The target is a putative bacterial UDP-N-acetylglucosamine--lipopolysaccharide galacturonate 4-N-acetylglucosaminyltransferase.

Target sequence: MMNDKSELVAVFLPSLRGGGAERAMLNLAEGFLEEGVNVDLVLAQKEGPYLQRVPQGVSLIDLHAPRIRYAIGSLKSYLAHKRPMGLISSMDHTNVASLVARRLARVPTRIVATLHNTMSIKMKDMPGWRRMLVPRILRGAYRSASAVVAVSQGVADDAAKVTGFPLKRINVIYNPAITPELLTRASEPLDHPWFKSGEPPVLLSVGRLTEQKDYGLLVRAVKRVRESLPVRLIILGEGEERVSLEQLVTDLDLQDSVALPGFVSNPYAYMRHAAMFVLSSRWEGLSMVLIEAMAVGVPVVSTNCPNGPFEVLKGGELGSLVPVGDLSALTEAILGVLEGRVRSPGDLDLGRFQKEQAVRSYLKLLRGD

Starting minibinder sequence: LLDFDDDFTLEEIREFKQLMIDYAESDEKDEDKYINLVAFGYSLFMDEEIFNELSEELQQEIIDGMKAVFEKNE

Computed backbone of the complex, before any changes:
């Protein structure tokens, strides 16, 4: 219940923009509160739609730091004043800021640096000098961390390769994706015309509309599936590729079969009613949304992208895996599910992704156990 | 030591360059100066809008300076 009245943990994020990493950290903060640990949610900038989702009882700290350099100074002052027993940081730049700030503040706060992305993919578009210098900075910074955590084995392997940081010093802790609220929300009614009796099956995806997600591939796969079976597609979310995706839908004459409704309040109800969930990503770190779809019980089809889906789906035992960018394979996997040629797995081994599991693992690191 | 309170200025970036040279040429391993330089360098490198607007000569001088800082502290 209550551990020690003086136990304070900080969770440090750039902002609450409404991604999987942000949701994972909010779930973790809630779990710390449930364990009787005081929580400061420290934001480089107090902004984003998930501000409304901060758990009751979490203290919100705004560093007013639109850039990393301001975060270092502000975080130094925060650490010197509040002296939390531990701090979790959530991105490469906030990881570096935290480790530097702790050293400059000269406090005993334990820093748990977390890796949420496939680092090599993030670096491929950087100029060569940055690809040379940034791994050196990261390697040096992570040696000073109390613990380094990757959200998947694939992320751990990649980070070790890119930075040279010892793989055996990287802890793998899957994100706290599965909560009791998830299952409650999935059971809520959905009033949507495409889910009425007699309507074609609906494919669902959920995510930011970005190149990472490759929703263009998914839209093209739907065009191909429709040559054999009536189907519809809903993609929930927003992003910079909205206009190009809308143009693609028009170009393929899919305006009556593909919808991009933006954010919705309950994507889990959509998952429960969908015929399947599809992840078409070019890369991931783990994919919270894939795990959430599995927990809801909807069939899943995913690209075998670096990283996450392979280990989440146990090599294809728990859902279909297709090569990245492979339109034909994606089309065939979707058809296989729709035609009943792919059985739903029984045991999804979802204990790996339970909130309580992640909370226990992180608290052990924050306490120095 | 460079501070982190304001946006980057060209004067501050040129000061950063000189501080890297001074550190690399010093006989001392001042850990606080090292940390300050690494933190400033990282914050600048990750601000592509500002770094990319610098002249190619200054960009290269900053990159070379950071290499020298790492080599000294190795």
């Amino acid at each position: 219940m209550m551990n020690d009245k003086s136990e304070l943990v900080a969770v440090f994020l750039p902002s609450l923009r409404g991604g999987g990493a942000e949701r994972a950290m909010l779930n973790l903060a809630e779990g710390f509160l449930e364990e009787g640990v005081n929580v400061d949610l420290v934001l480089a900038q107090k902004e984003g739609p998930y501000l409304q989702r901060v758990p009751q009882g979490v203290s919100l700290i705004d560093l007013h730091a639109p850039r990393i350099r301001y975060a270092i100074g502000s975080l130094k002052s925060y650490l010197a004043h509040k002296r939390p027993m531990g701090l979790i940081s959530s991105m490469d730049h906030t990881n570096v800021a935290s480790l530097v700030a702790r050293r400059l503040a000269r406090v005993p706060t334990r820093i748990v640096a977390t890796l949420h992305n496939t680092m090599s993919i993030k670096m491929k578009d950087m100029p060569g000098w940055r690809r040379m210098l940034v791994p050196r900075i990261l390697r040096g910074a992570y040696r000073s961390a109390s613990a380094v955590v990757a959200v998947s084995q694939g992320v751990a392997d990649d980070a070790a390769k890119v930075t040279g940081f010892p793989l055996k010093r990287i802890n793998v802790i899957y994100n706290p994706a599965i909560t009791p609220e998830l299952l409650t929300r999935a059971s809520e009614p959905l009033d949507h015309p495409w889910f009425k009796s007699g309507e074609p099956p609906v494919l669902l995806s959920v995510g930011r509309l970005t190149e990472q997600k490759d929703y263009g591939l998914l839209v093209r796969a739907v065009k191909r599936v429709r040559e054999s079976l009536p189907v519809r597609l809903i993609i929930l979310g927003e992003g910079e590729e909205r206009v190009s995706l809308e143009q693609l839908v028009t170009d393929l004459d899919l305006q009556d079969s593909v919808a991009l409704p933006g954010f919705v309040s309950n994507p889990y109800a959509y998952m429960r009613h969908a015929a399947m969930f599809v992840l078409s990503s070019r890369w991931e770190g783990l994919s919270m949304v894939l795990i959430e779809a599995m927990a809801v019980g909807v069939p899943v089809v995913s690209t075998n992208c670096p990283n996450g889906p392979f280990e989440v789906l146990k090599g294809g035992e728990l859902g279909s895996l297709v090569p990245v960018g492979d339109l034909s394979a994606l089309t065939e996997a979707i058809l296989g599910v729709l035609e009943g040629r792919v059985r739903s797995p029984g045991d999804l081994d979802l204990g790996r992704f339970q909130k309580e599991q992640a909370v226990r693992s992180y608290l052990k690191l924050l306490r120095g156990d | 030591l460079l501070d982190f309170d304001d946006d980057f200025t060209l004067e501050e970036i040129r000061e950063f360059k000189q501080l890297m040279i001074d550190y690399a040429e010093s006989d001392e391993k001042d850990e606080d100066k090292y940390i300050n330089l690494v933190a400033f360098g990282y914050s600048l490198f990750m601000d592509e809008e500002i770094f990319n607007e610098l002249s190619e000569e200054l960009q290269q001088e900053i990159i070379d300076g950071m290499k020298a800082v790492f080599e000294k502290n190795e």

All structures and all statements about binding below come from computation, and none has been measured experimentally.

## Design 1: E12A+D47I

Two acidic binder residues become hydrophobic, E12 in helix 1 and D47 in helix 2. The starting sequence cannot be placed reliably on the target, so neither has known partners. Predicted affinity is lower, and the starting sequence remains the parent. The variant has no dependable placement either, so contacts cannot explain the loss or assign it to one substitution.

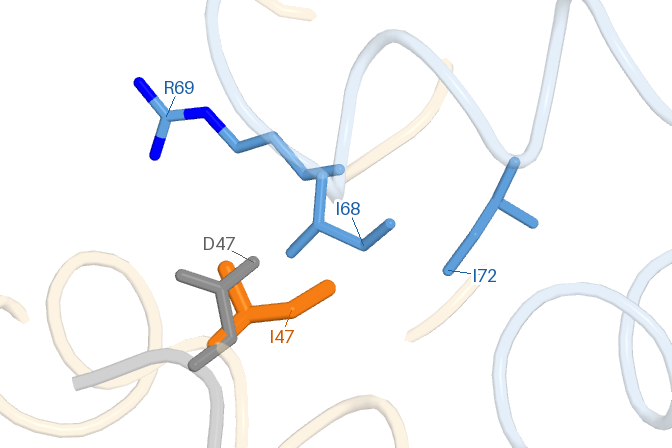
D47I near target I68, R69 and I72, with the old binder laid onto the new pose, the old side chain in gray, the new one in orange and target residues in blue. Only one of the repeated predictions is pictured each time, with dashes for its possible hydrogen bonds; some don't hold up in repeat predictions, and the text doesn't count them.

## Design 2: F8M

F8, in the binder loop before helix 1, becomes methionine; its original contacts are unknown because the parent's placement is uncertain. The result is a large predicted gain, and F8M enters the parent sequence. The binder now takes a defined position, with M8 lying against target R69. A flexible, unbranched side chain may fit along the aliphatic part of that arginine more easily than a rigid ring, although this contact alone hardly explains so large a change.

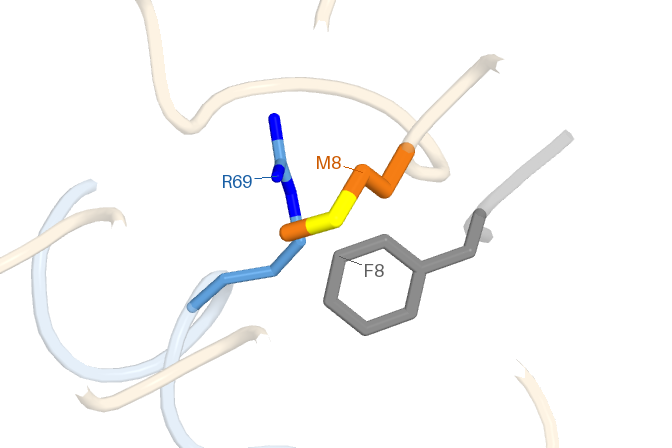
F8M beside target R69.

## Design 3: E71P

Proline replaces E71, which sits in the binder's C-terminal loop and only grazes target R136. The substitution is predicted to stabilize the complex and is carried forward.

P71 is still peripheral, brushing target R136 and R139. Elsewhere, binder D7 gains a salt bridge to target R67, binder Y34 meets target G140, and binder Y42 hydrogen-bonds to the backbone of target H93. Binder E31 loses its salt bridge to target R103, while binder V38 and I63 lose packing against target I137 and W129, respectively. Proline restricts the backbone, so the benefit may come indirectly through the way the binder sits.

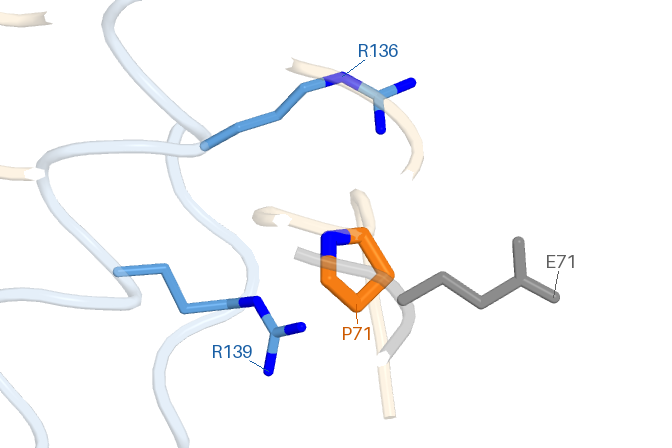
E71P near target R136 and R139, with the old binder superimposed on the new pose.

## Design 4: D6G+I35M

Binder D6, in the N-terminal loop, hydrogen-bonds through its backbone to target R69, and binder I35, in helix 2, rests against target V100 and R103. With glycine and methionine in their places, predicted affinity is higher. Both join the parent sequence.

G6 makes a backbone hydrogen bond to target Y70, while M35 keeps the isoleucine's partners and also reaches target L99. Binder Y42 adds contacts with target H93 and V134, and binder D47 with target R67, although binder S43 leaves target R69. Glycine may ease the loop's turn, and the longer methionine may cover the hydrophobic patch better, but their contributions cannot be separated.

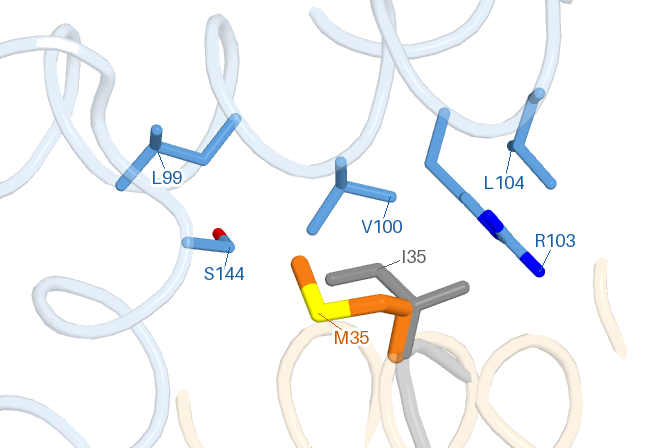
I35M among target L99, V100, R103, L104 and S144.

## Design 5: V38Y

V38, in binder helix 2, touches target A141 and is exchanged for the much larger tyrosine. The modelled interface deteriorates sharply, so the parent sequence stays as it is.

Y38 contacts target V96, V100, I137 and A141 and hydrogen-bonds to the backbones of I137 and A141. However, neighbouring binder Y34 loses both its packing and its hydrogen bond with target R143, and binder D7 trades its salt bridge to target R67 for a hydrogen bond to Y70. The ring probably needs more room than the site offers, gaining its own contacts by displacing others.

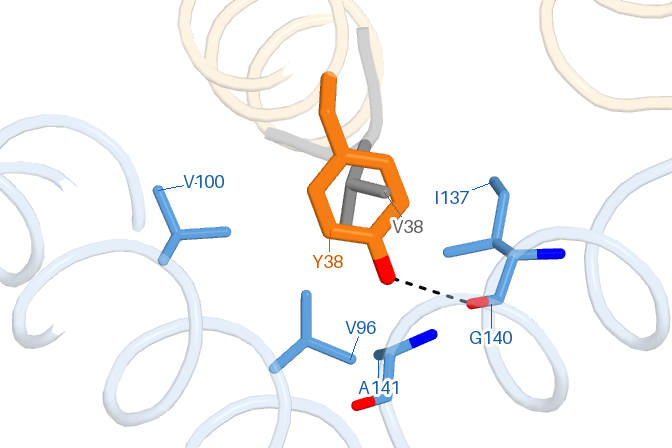
V38Y with target V96, V100, I137, G140 and A141.

## Design 6: D32E

Binder D32, in helix 2, forms salt bridges with target R103 and R106; glutamate lengthens it by a methylene group. The substitution is predicted to be tolerated, with no clear gain, and is not adopted. E32 keeps the bridge to R106 and now leans against R103, while binder V38 shifts from target A141 to V100. Retaining a negative charge beside these arginines may matter more than its exact reach.

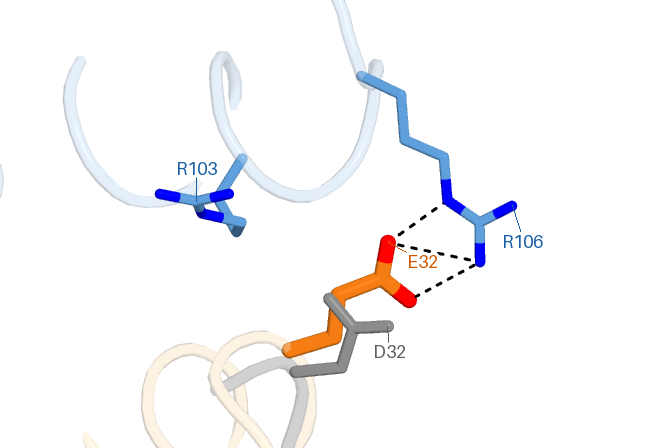
D32E beside target R103 and R106.

## Design 7: Y34W

Tryptophan replaces Y34, a residue of binder helix 2 that lies over target G140 and R143 and hydrogen-bonds to R143. A large predicted loss follows, and the parent sequence keeps tyrosine.

W34 covers the same residues, but its hydrogen bond goes to the backbone of target G140. Farther away, target R69 loses binder M8 and E12 and pairs with binder D7 and D47. The indole cannot accept a hydrogen bond from arginine as the tyrosine hydroxyl can, and its extra bulk may shift the whole binder.

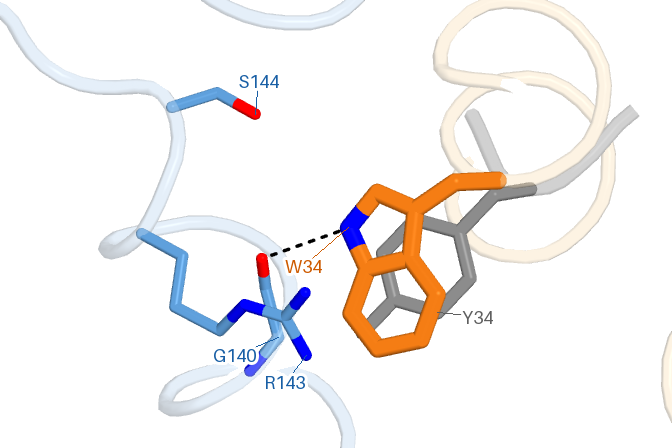
Y34W with target G140, R143 and S144.

## Design 8: F4L

F4, in the binder's N-terminal loop, sits against target R69, I72 and G73. Changing it to leucine leaves predicted affinity about the same, and the parent sequence is retained. L4 gives up that packing and makes a backbone hydrogen bond to R69. Binder N52 picks up target W129, while binder M46 and K67 leave target M126 and M132, respectively. The ring appears dispensable, perhaps because other contacts compensate.

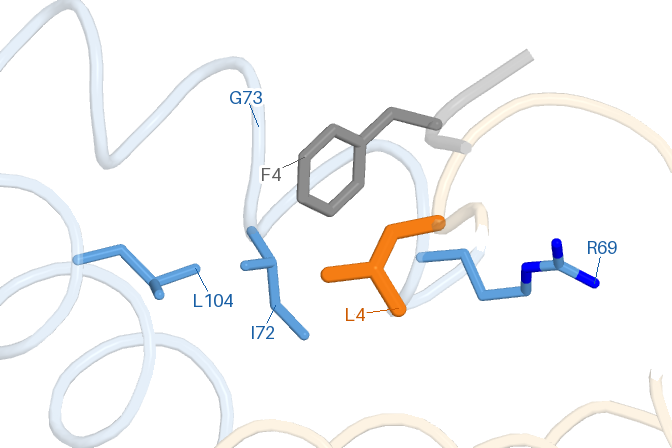
F4L near target R69, I72, G73 and L104.

## Design 9: D32Q+P71Q

Glutamine replaces both binder D32, the helix 2 partner of target R103 and R106, and binder P71, the loop residue skimming target R136 and R139. The pair is predicted to destabilize the complex severely and is dropped.

Q32 forms neither salt bridge and only brushes R103, and Q71 has no consistent partner. Nearby, binder M35 loses target L99 and V100, and binder Y34 loses its hydrogen bond to target R143. Since glutamate is tolerated at position 32, loss of charge plausibly loosens this end of helix 2. Removing the proline that helped in design 3 may also contribute.

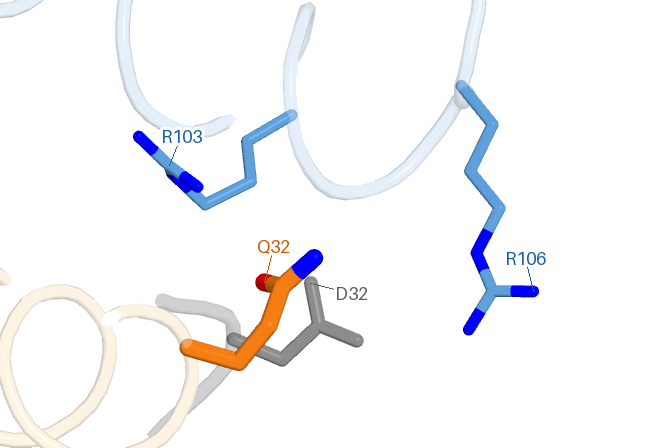
D32Q beside target R103 and R106.

## Design 10: D47N

D47, at the end of binder helix 2, contacts target R67 and I68 and hydrogen-bonds to the I68 backbone. Asparagine has nearly the same shape but no charge. Predicted affinity is much lower, and aspartate stays.

N47 makes only glancing contact with target R69. Binder D7 loses its salt bridge to target R67, and binder M8 and E12 lose R69, while binder D5 finds new partners in target Y70, I72 and G73. A carboxylate probably holds the binder in register along this arginine-rich stretch. Design 1, which also removes this charge, is consistent with that reading but does not isolate it.

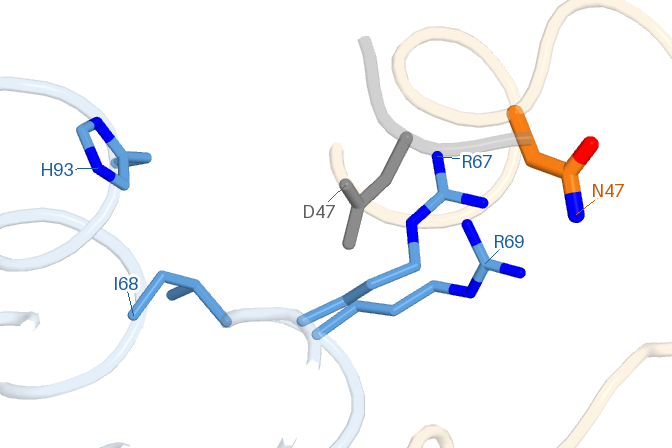
D47N with target R67, I68, R69 and H93.

## Design 11: F4S

Binder F4, whose ring meets target R69, I72 and G73, now becomes a small, polar serine. The modelled interface is about as good as before, and the parent sequence is unchanged. S4 hydrogen-bonds to R69, binder L2 moves against target I72, and the backbone of binder D5 bonds to target Y70. Together with F4L, this suggests an adaptable loop with several comparable ways of meeting the target.

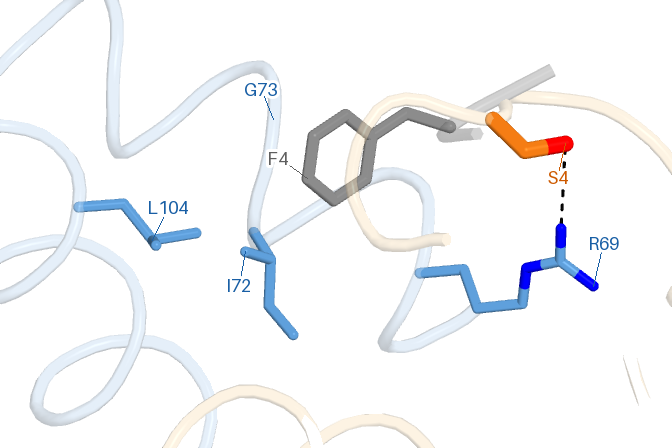
F4S near target R69, I72, G73 and L104.

## Design 12: A39G

A39, in the middle of binder helix 2, touches target V100, and glycine removes its methyl group. This is predicted to be advantageous, and A39G enters the parent sequence.

G39 has only faint contact with target I72 and V100, but binder V38 now reaches V100 and binder M35 reaches target S144. Binder D7 exchanges its salt bridge to target R67 for a hydrogen bond to Y70, and binder M8 and K67 lose target R69 and M132, respectively. Glycine usually costs helix stability, yet here it may let the helix settle closer so that its neighbours pack better.

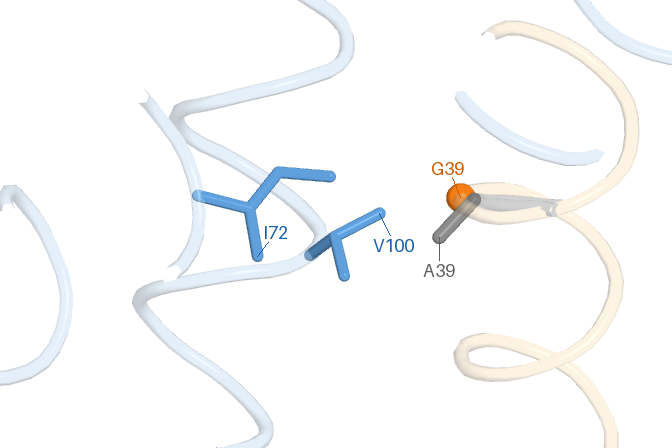
A39G facing target I72 and V100.

## Design 13: D7W+Y42L

Binder D7, which hydrogen-bonds to target Y70 from the N-terminal loop, becomes tryptophan. Leucine replaces binder Y42, a helix 2 residue nestled among target I68, D92, H93, V96, I137 and L138 and bonded to the H93 backbone. The combination is predicted to be highly damaging, and neither substitution is kept.

W7 merely grazes target R67, R69 and Y70, and L42 retains only V96. Binder M35, V38 and M46 also lose packing. Leucine lacks both the reach and the hydroxyl of tyrosine, so an underfilled pocket is the likely cause, though D7W may share responsibility.

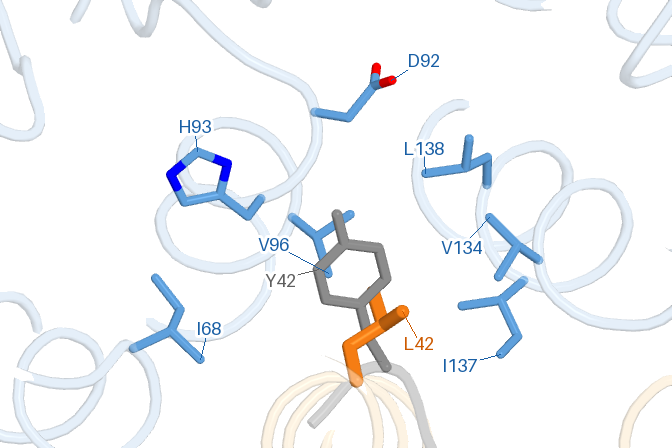
Y42L among target I68, D92, H93, V96, V134, I137 and L138.

## Design 14: G6W+E48Y

Two binder loop residues become aromatic: G6, whose backbone bonds to target R69 in the current parent, and E48, which forms a salt bridge with target R67. Predicted affinity falls steeply, and the parent sequence stands.

W6 scarcely meets R69, and Y48 lies against target W129 and R130. Binder N52 loses its hold on W129, and binder D3 loses its backbone bond to R69. Bulk at position 6 may distort the loop, while tyrosine sacrifices a charge pair and may displace N52. Either or both could account for the loss.

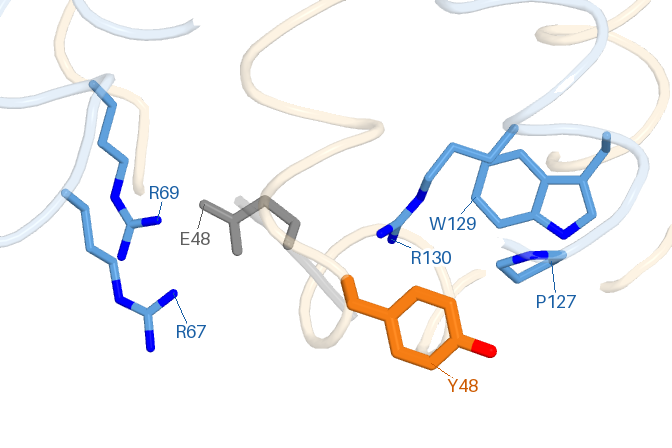
E48Y with target R67, R69, P127, W129 and R130.

## Design 15: K67E+F70L

Binder K67, in helix 3, becomes glutamate, and F70, in the following loop, becomes leucine. Both original residues rest against target R136, to which F70 also makes a backbone hydrogen bond. There is no clear predicted gain or loss, and the pair is not carried forward.

E67 now supplies a backbone bond to R136, and L70 touches target R136 and I137. Binder D7 and M8 regain target R67 and R69, respectively, while binder M35 and V38 lose some packing. These exchanges may cancel, and the new negative charge forms no salt bridge with R136.

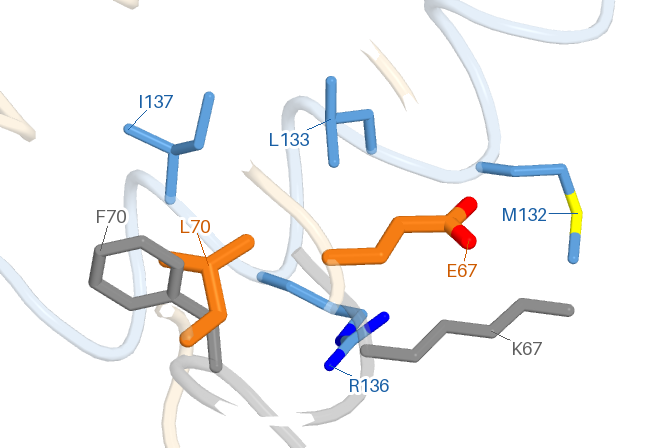
F70L and K67E near target M132, L133, R136 and I137.

## Best sequence

Design 12 ranks highest in the series. It carries D6G+F8M+I35M+A39G+E71P, has a confidently modelled interface, and has much higher predicted affinity than the starting sequence.

Final sequence: LLDFDGDMTLEEIREFKQLMIDYAESDEKDEDKYMNLVGFGYSLFMDEEIFNELSEELQQEIIDGMKAVFPKNE

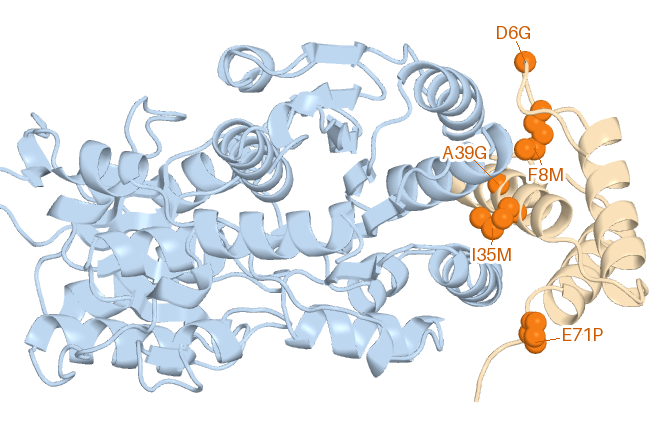
The whole final complex, with the target in pale blue, the binder in pale orange and side chains that differ from the start as orange spheres.

## What the target wants from a binder

The predictions favor an interface carried by binder helix 2. Tyrosine at position 42 fills the pocket around target H93, V96 and I137, and tyrosine at 34 hydrogen-bonds to target R143. Between them, the best model has a flexible hydrophobic methionine at 35, a compact valine at 38 and glycine at 39, all near target V100.

Acidic side chains are favored around this core. Binder position 32 accepts aspartate or glutamate opposite target R103 and R106, and position 47 prefers aspartate beside target R67 and I68. Binder E12, E31 and E48 pair with target R69, R143 and R67, respectively, though none is varied alone. Binder F45, M46, F51, I63 and M66 cover the target's largely hydrophobic surface between M126 and I137, but alternatives there are untested.

In the binder loops, the predictions favor methionine at 8 and proline at 71, with glycine at 6 supported only alongside I35M. Position 4 is permissive, as is the K67E+F70L pair. They disfavor tyrosine at 38, tryptophan at 34 and removal of the charge at 47. Paired substitutions also caution against shrinking Y42, neutralizing D32 or placing aromatics at 6, 7 and 48. Extra contacts at one position bring no predicted benefit when they come with the loss of the anchors around it.